Scientist: The target is endonuclease NucS from Actinomycetota: MRLVLATCSVDYVGRLTAHLPTATRLLMVKADGSVLVHSDTGGYKPLMWMTPPCTTVELDGTWTVTNKGGEQIVITVEEVHSDSAHHLGTDPGLVKDGVEKHLQELLADRCEVLGAGWTLVQREYFTDIGPVDLLCRDDSGAHVLVEVKRHAEIDGVEQLTRYLQRVSTVLGDVKGVLAAQSFKPQAKVLAADRGITCVQLDYDALRGMDPHTPTLF

The starting minibinder is: MMYHVTLRIINKKTGELAMRISGDIDEDTPAQAGRQFMMEIDERFELIYSEEEYDWELAVRKLPGN

Folding the sequences together gives this model.
């Protein structure tokens, strides 16, 4: 990440031509080579930007940013107020589904939601291909692998199938449960074909059973 | 037909130019040229200039035929 606070003018040259008169702006250069031109207005939105594949040439106070299509952003820098570089490292990404994580936590505390007499054996039961969300025992004492999704799709069924295959050599006969708020029809069909039980979860009902859990939207 | 289309965005309070955009558009009428131009702007730029604070001047000029 490079951040340049500069007094500059900006010209876009391409299918259209655009001009920003001289003002103080933030120039942002990301690790992938993206260049963004920000004012101190407009919320999160830059005035102009160029994304990869693009090249930036700095020569004599002029930045020329050219994309694969030959479009250009030309930044004429009159004064640099600051110019700094920062290594941000690898970003772990946005955690998009706090509901899914919370569903897993609620089910771990209350396995009886999946069936009367069920007990938790272990959260995040490790296999050689990764962790399974829950390992439980049903009312007969049989082992059950449980995968928890907010929205169950074909890939969730395939994932649980692989876990069942790996675990059967260690635990013997093991059942599979795919627990989710919603299911794609194809996922239900595939689960049935593989002997995997689908359990529909009501997040609001489960959350209401735990008074210490904050409301999430 | 070719039209030269220009958008000027002017700060109401100061009278100063905030942004100028121009391009040549091949359309059948001036109105179609203006609409196509505004669509192409939306594909390439974020116009953060509210009409409460800025005047938007759109000009469409027919270019001479070859």
């Amino acid at each position: 990440m490079r951040l340049v606070l500069a007094t500059c003018s900006v010209d876009y040259v391409g299918r259209l031509t655009a001009h920003l008169p001289t003002a103080t702006r933030l120039l942002m250069v990301k690790a992938d080579g993206s260049v963004l031109v920000h004012s101190d207005t407009g919320g999160y939105k830059p005035l102009m930007w160029m994304t990869p594949p693009c090249t930036t040439v700095e020569l004599d106070g002029t930045w020329t940013v050219t994309n694969k299509g030959g479009e250009q952003i030309v930044i004429t820098v009159e004064e640099v107020h600051s110019d700094s570089a920062h290594h941000l490292g690898t970003d772990p990404g946005l955690v998009k589904d706090g509901v899914e994580k919370h569903l897993q936590e609620l089910l771990a505390d209350r396995c009886e939601v999946l069936g009367a007499g069920w007990t938790l054996v272990q959260r995040e039961y490790f296999t050689d291909i990764g962790p399974v969300d829950l390992l439980c025992r049903d009312d007969s004492g049989a082992h059950v692998l449980v995968e928890v999704k907010r929205h169950a799709e074909i890939d969730g069924v395939e994932q649980l199938t692989r876990y069942l295959q790996r675990v059967s050599t260690v635990l013997g006969d093991v059942k599979g449960v795919l627990a989710a708020q919603s299911f794609k029809p194809q996922a239900k069909v595939l689960a049935a074909d593989r002997g995997i039980t689908c359990v529909q979860l009501d997040y609001d009902a489960l959350r209401g059973m735990d008074p210490h859990t904050p409301t999430l939207f | 037909m070719m039209y030269h289309v220009t958008l000027r965005i002017i700060n109401k309070k100061t009278g100063e130019l905030a942004m100028r955009i121009s391009g040549d558009i091949d359309e059948d009428t001036p109105a179609q040229a203006g609409r196509q131009f505004m669509m192409e702007i939306d594909e390439r730029f974020e116009l953060i200039y509210s009409e409460e604070e800025y005047d938007w001047e759109l000009a469409v000029r027919k270019l001479p035929g070859n």

None of these binders has been made or tested, so all structures and binding effects are predictions.

The first step is M19A, in the binder's second strand, where the methionine rests against target L20. Is it true that this leaves predicted binding unaffected?

Colleague: No, predicted binding drops, so the starting design remains the running best. Alanine only grazes target H19, L20 and P21, and binder I48 loses its contact with target K45. A lone methyl group is probably too short to cover the leucine.

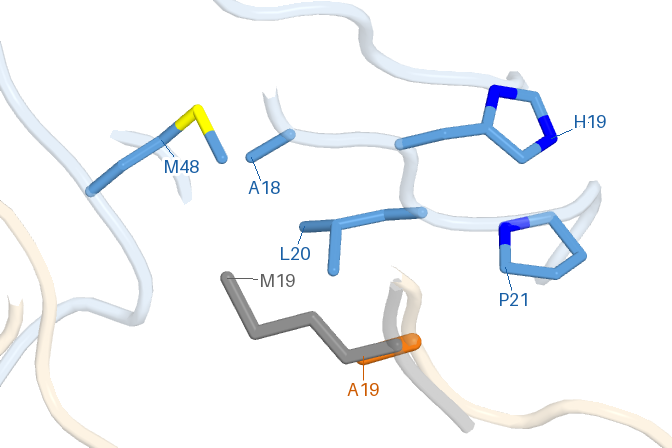
M19A beside target A18, H19, L20, P21 and M48, with the old side chain gray, the new one orange and target residues blue. Only one of the repeated predictions is pictured each time, with dashes for its possible hydrogen bonds; some don't hold up in repeat predictions, and the text doesn't count them.

Scientist: Binder F37, in the first helix, leans on target L16. Does F37W retain, exceed or fall short of the running best's binding?

Colleague: It falls short in the prediction, and F37 stays. The variant has no reliable placement on the target, so its contacts can't be read. The larger indole ring may not fit the space beside L16.

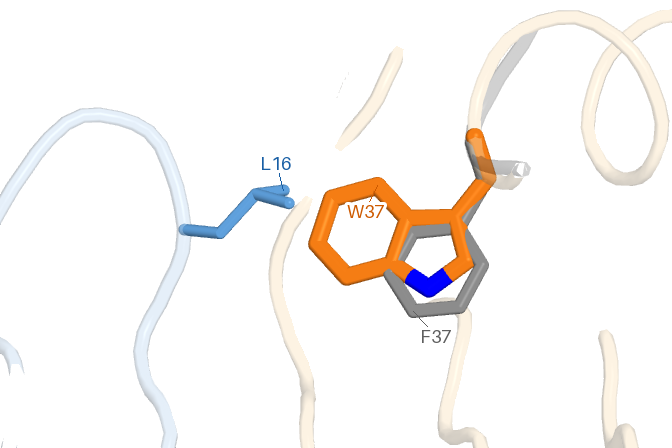
F37W with target L16, the variant laid onto the earlier design's pose.

Scientist: Back at binder M19 and its contact with target L20, would M19I bind less well than the running best?

Colleague: No, it is predicted to bind about as well, and it isn't carried forward. Isoleucine still lies against L20, while binder R44 gains a contact with target Y12 and binder I48 loses target K45. Taken with the alanine result, this suggests that position 19 needs hydrophobic bulk but allows some variety in shape.

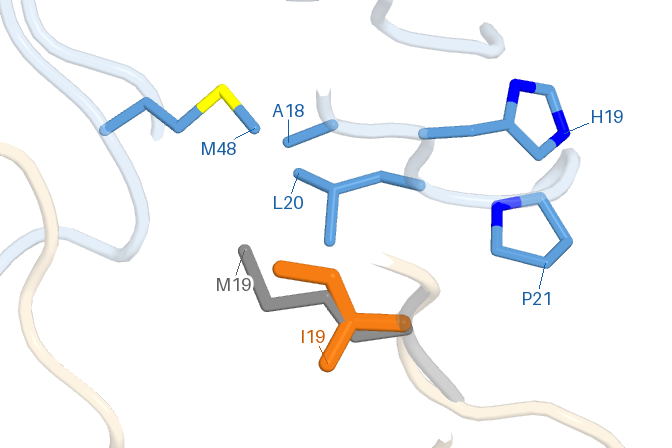
M19I beside target A18, H19, L20, P21 and M48.

Scientist: Binder I48 sits in a loop against target G42, K45 and L47. Does I48S do anything to binding at all?

Colleague: Not really, the modelled effect is neutral, and I48 stays. Serine keeps only the contact with G42. The isoleucine's other contacts apparently add little, since a small polar residue does about as well.

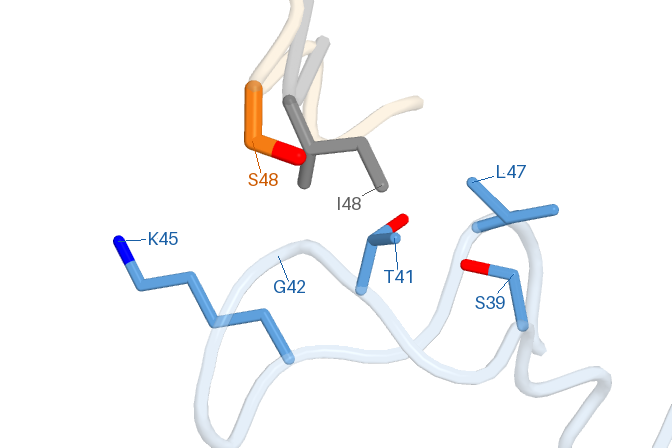
I48S with target S39, T41, G42, K45 and L47.

Scientist: Its neighbor in the binder, Y49, just brushes target L20 and L47. Where does Y49Q land relative to the running best?

Colleague: On par in predicted binding, so Y49 remains. Glutamine makes no lasting contact with the target. Binder E46 gains a backbone hydrogen bond with target L47 but loses its salt bridge to target K45 and its contact with target W49, and binder I48 leaves target G42. These shifts may roughly cancel.

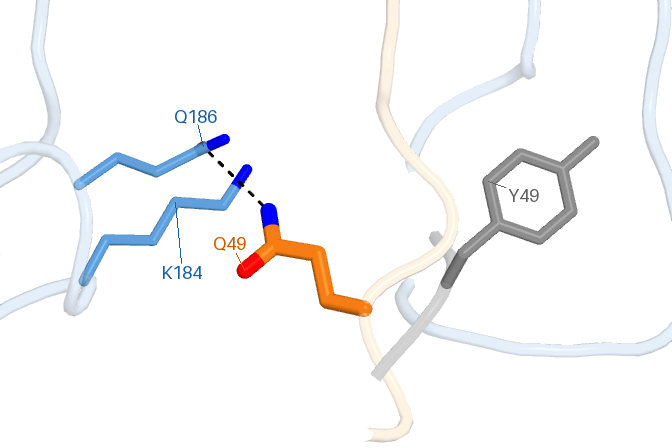
Y49Q with target K184 and Q186, the old binder laid onto the new pose.

Scientist: Binder F45, also in a loop, nestles among target Y12, L16, A18 and M48. Does F45V cost us anything?

Colleague: Yes, predicted binding weakens, and the mutation is dropped. No dependable bound arrangement emerges. Those target residues form a largely hydrophobic patch, and valine is probably too small to span it as the phenyl ring does.

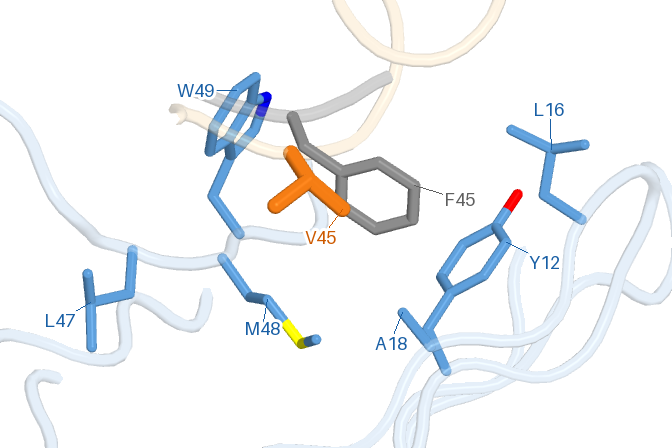
F45V with target Y12, L16, A18, L47, M48 and W49.

Scientist: In the binder's second strand, S22 makes a backbone hydrogen bond with target T17. Is it true that S22L leaves binding unaffected?

Colleague: Yes, computed binding is essentially unaffected, and S22 stays. Leucine keeps the bond and also rests against T17. Binder R44 picks up target Y12, binder E46 bonds to the backbone of target L47, and binder I48 loses target K45. What matters at 22 is likely the main-chain pairing, which either residue supplies.

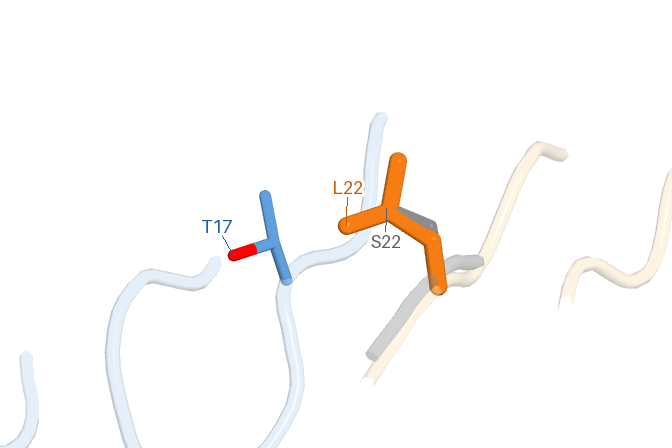
S22L beside target T17.

Scientist: F45I replaces the binder's ring against target Y12, L16, A18 and M48 with isoleucine. Does it retain, exceed or fall short of the running best's binding?

Colleague: It is predicted to fall short, so F45 stays. As with valine, the binder's position on the target is uncertain. One more carbon on a branched side chain seems a poor substitute for a broad, flat ring.

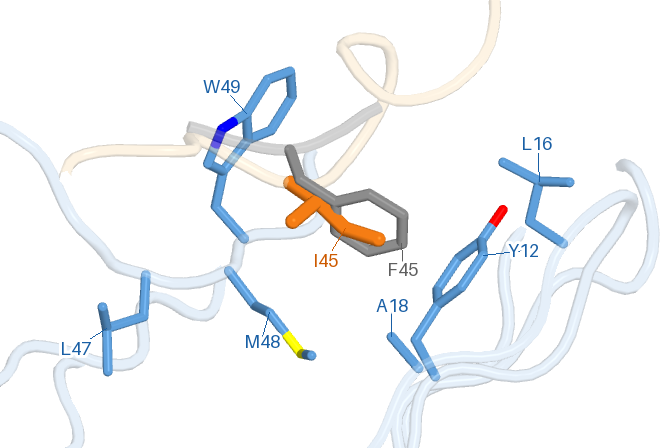
F45I with target Y12, L16, A18, L47, M48 and W49.

Scientist: Would F45L, at that same hydrophobic patch, bind less well than the running best?

Colleague: Yes, less well by prediction, and it is set aside. Leucine has no persistent contact with the target. Binder D24 loses its hydrogen bond to target R15, and binder R44 moves from target R15 and L16 to the like-charged target K45, though binder S22 gains a hydrogen bond to target T17. With valine, isoleucine and leucine all behind, the patch appears to need phenylalanine's size or shape as well as its hydrophobicity.

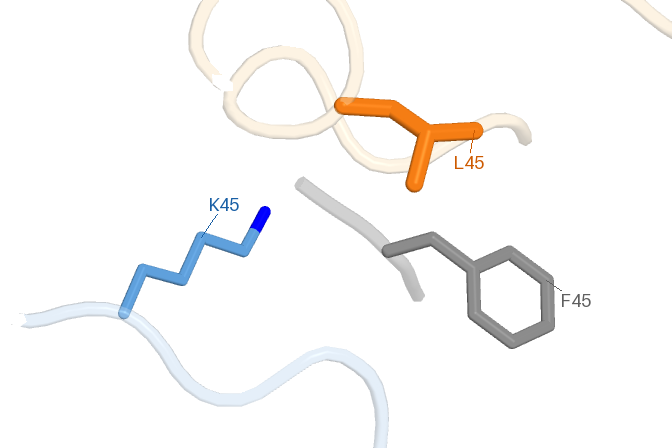
F45L with target K45, the old binder laid onto the new pose.

Scientist: Binder loop residue E46 lies against target K45 and W49 and forms a salt bridge with that lysine. Does E46G do anything to binding?

Colleague: Yes, it greatly strengthens predicted binding, and this variant becomes the running best. The side-chain contacts vanish, and G46 makes backbone hydrogen bonds with target P46 and L47. Binder I21 loosens from target L16, and binder R44 from target R15 and L16. Glycine can adopt backbone angles that other residues resist, which may let the loop settle against the target's main chain and more than repay the lost salt bridge.

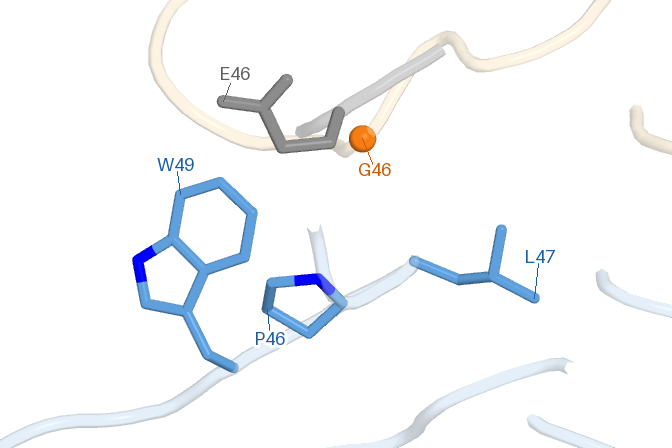
E46G with target P46, L47 and W49, the old binder laid onto the new pose.

Scientist: With G46 in place, R44 in the binder's first helix only skims target Y12, R15, L16, W49 and E71. Where does R44V land?

Colleague: On par with the running best in the prediction, so R44 stays. Valine sits against Y12 and L16, binder I48 gains target T41, and binder D24 loses its hydrogen bond to target R15. The added nonpolar contact may just offset what is given up.

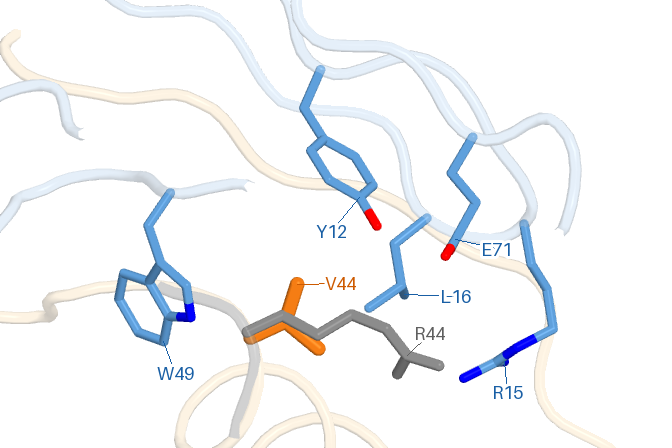
R44V with target Y12, R15, L16, W49 and E71.

Scientist: In the same helix, binder I41 makes only glancing contact with target L16. Does I41A cost us anything?

Colleague: No, it gains predicted binding and joins E46G in the running best. Alanine also just grazes L16, but binder I21 regains its contact with that leucine, and binder R44 now lies against target Y12 and hydrogen-bonds to it. Removing bulk probably lets the neighboring side chains seat better.

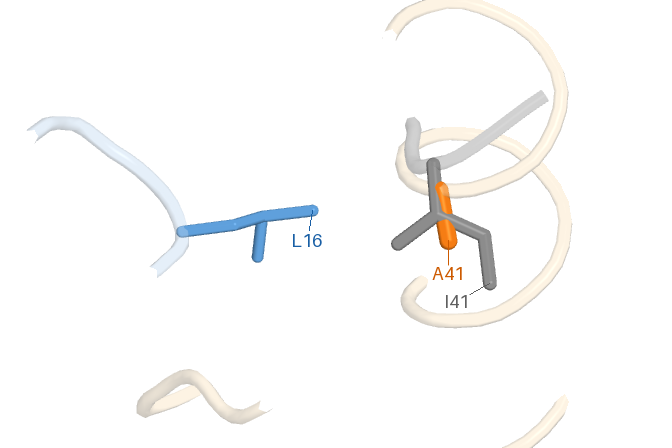
I41A beside target L16.

Scientist: Next along the helix, binder D42 lightly touches target K45. Does D42S retain, exceed or fall short of the running best's binding?

Colleague: It exceeds it in the prediction and is carried forward with E46G and I41A. Serine touches K45 just as lightly, so the contacts don't explain the gain. An aspartate near a lysine might look favorable, but the two form no salt bridge here.

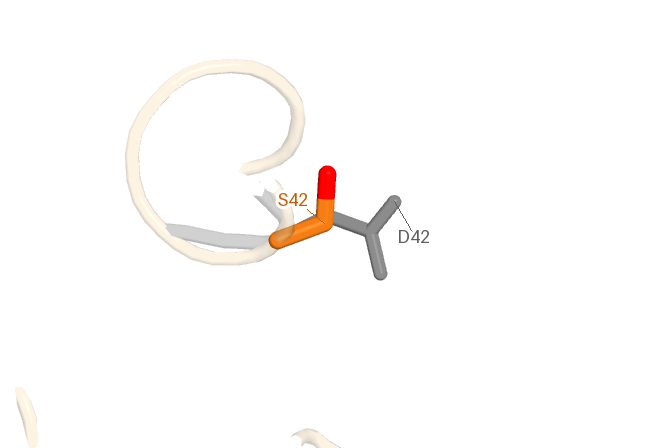
D42S, with no target residue close enough to be drawn.

Scientist: Binder Q32, earlier in that helix, has no regular contact with the target. Is it true that Q32E leaves binding unaffected?

Colleague: Yes, modelled binding is essentially unchanged, and Q32 stays. Glutamate doesn't engage the target either, so its charge is probably too remote to matter.

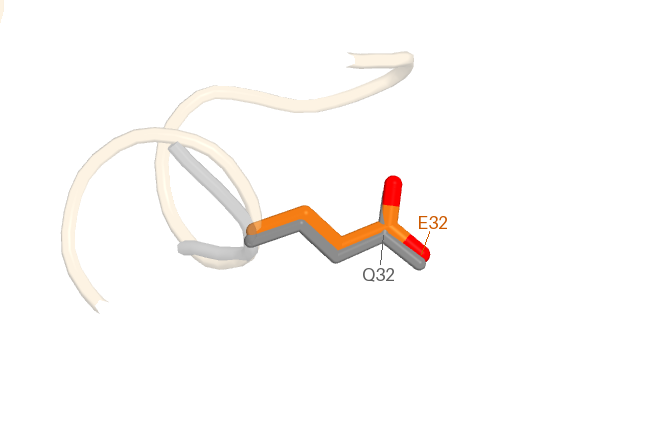
Q32E, with no target residue near enough to show.

Scientist: R20, in the binder's second strand, pairs its backbone with target H19 and also rests against that histidine. Would R20A bind less well than the running best?

Colleague: No, it is expected to bind about as well, and R20 remains. Alanine loses the packing but keeps the backbone hydrogen bond, which suggests that the main chain does the useful work here.

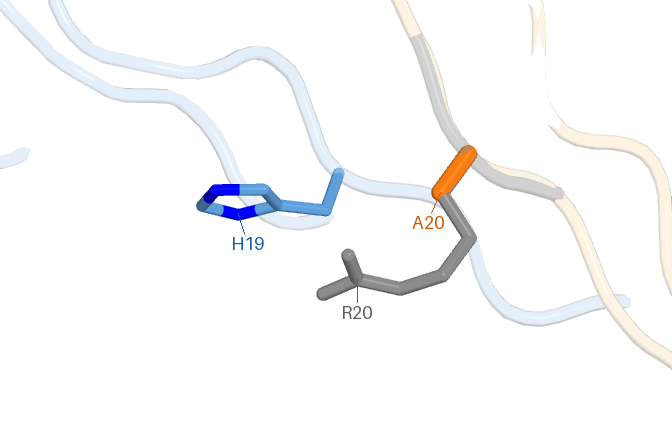
R20A with target H19, the old binder laid onto the new pose.

Scientist: And does R20M, at that same contact with target H19, do anything to binding?

Colleague: Not really, it's neutral in the prediction and isn't kept. Methionine likewise preserves only the backbone bond. Charged, small and long nonpolar residues fare alike, as one would expect if strand pairing is what counts.

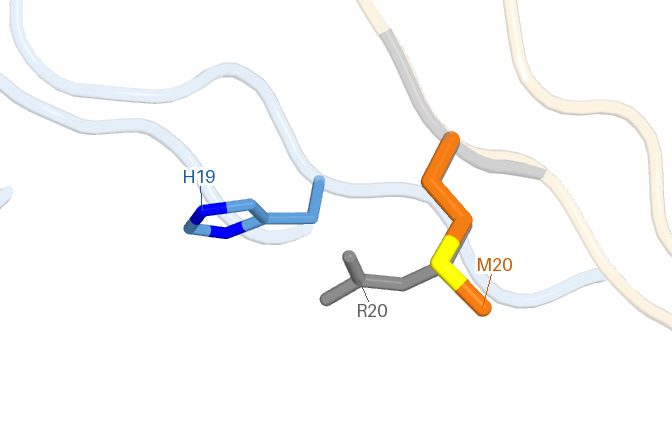
R20M beside target H19.

Scientist: Binder Y49 still only brushes target L20 and L47. Where does Y49F land relative to the running best?

Colleague: Level with it in computed binding, so Y49 stays. Without the hydroxyl, the ring settles against L47. Since glutamine is also neutral in the starting design, this position probably contributes little.

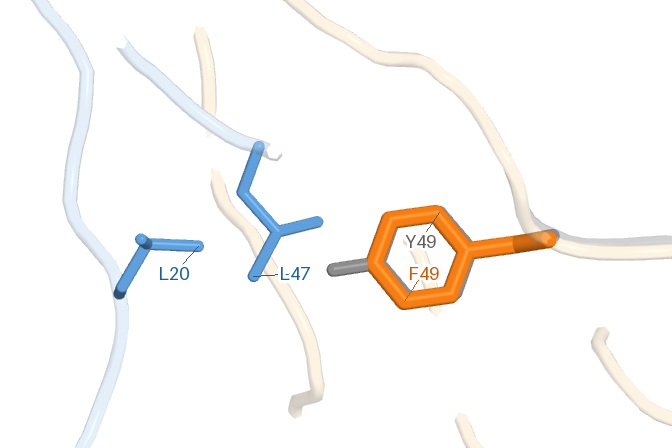
Y49F with target L20 and L47.

Scientist: T6, in the binder's first strand, has no sustained contact with the target. Does T6V cost us anything?

Colleague: No, predicted binding holds, and the running best is unchanged. Valine also stays clear of the target. It resembles threonine in shape and suits a strand, which likely makes the swap easy to accommodate.

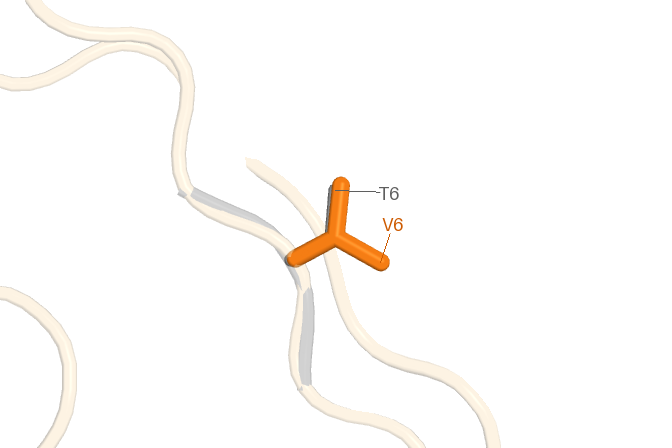
T6V, the old binder laid onto the new pose, with no target residue close enough to be drawn.

Scientist: Which design comes out best overall?

Colleague: The one carrying I41A, D42S and E46G. It is predicted to bind far better than the start, and its interface is modelled with confidence.

Its sequence is: MMYHVTLRIINKKTGELAMRISGDIDEDTPAQAGRQFMMEASERFGLIYSEEEYDWELAVRKLPGN

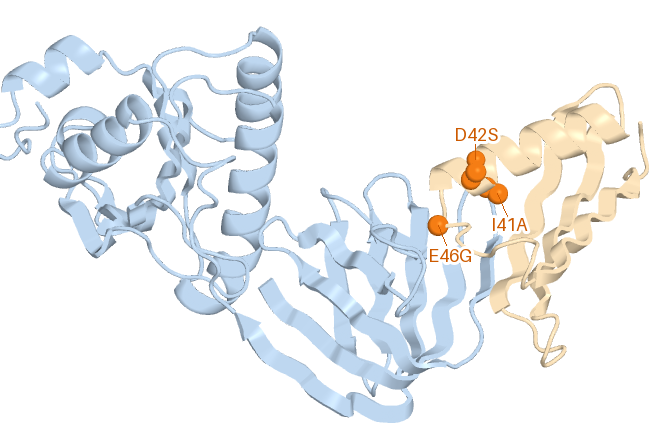
The whole final complex, with the target pale blue, the binder pale orange and the mutated positions I41A, D42S and E46G as orange spheres.

Scientist: So what does this target want from a binder?

Colleague: The predictions favor backbone pairing on either side of a hydrophobic center. Binder positions 20 and 22 pair with target H19 and T17 and tolerate the side chains tried. Glycine at binder 46 bonds to target P46 and L47 and brings the largest gain.

In the center, they favor phenylalanine at binder 45 against target Y12, L16, A18 and M48, with binder F37 and I21 also covering L16. Binder 19 needs a sizable hydrophobic residue, methionine or isoleucine, over target L20. In the binder's helix, the small A41 and S42 do better than the residues they replace. Salt bridges join binder E40 to target R15 and binder R44 to target E71, though E40 is never varied and valine does as well at 44 in an earlier design.

The predictions argue against aliphatic replacements at binder 45, tryptophan at 37 and alanine at 19. They also caution against judging a mutation by contacts alone: extra packing at binder 22 or 49 brings no clear benefit, while every predicted gain comes from a smaller side chain.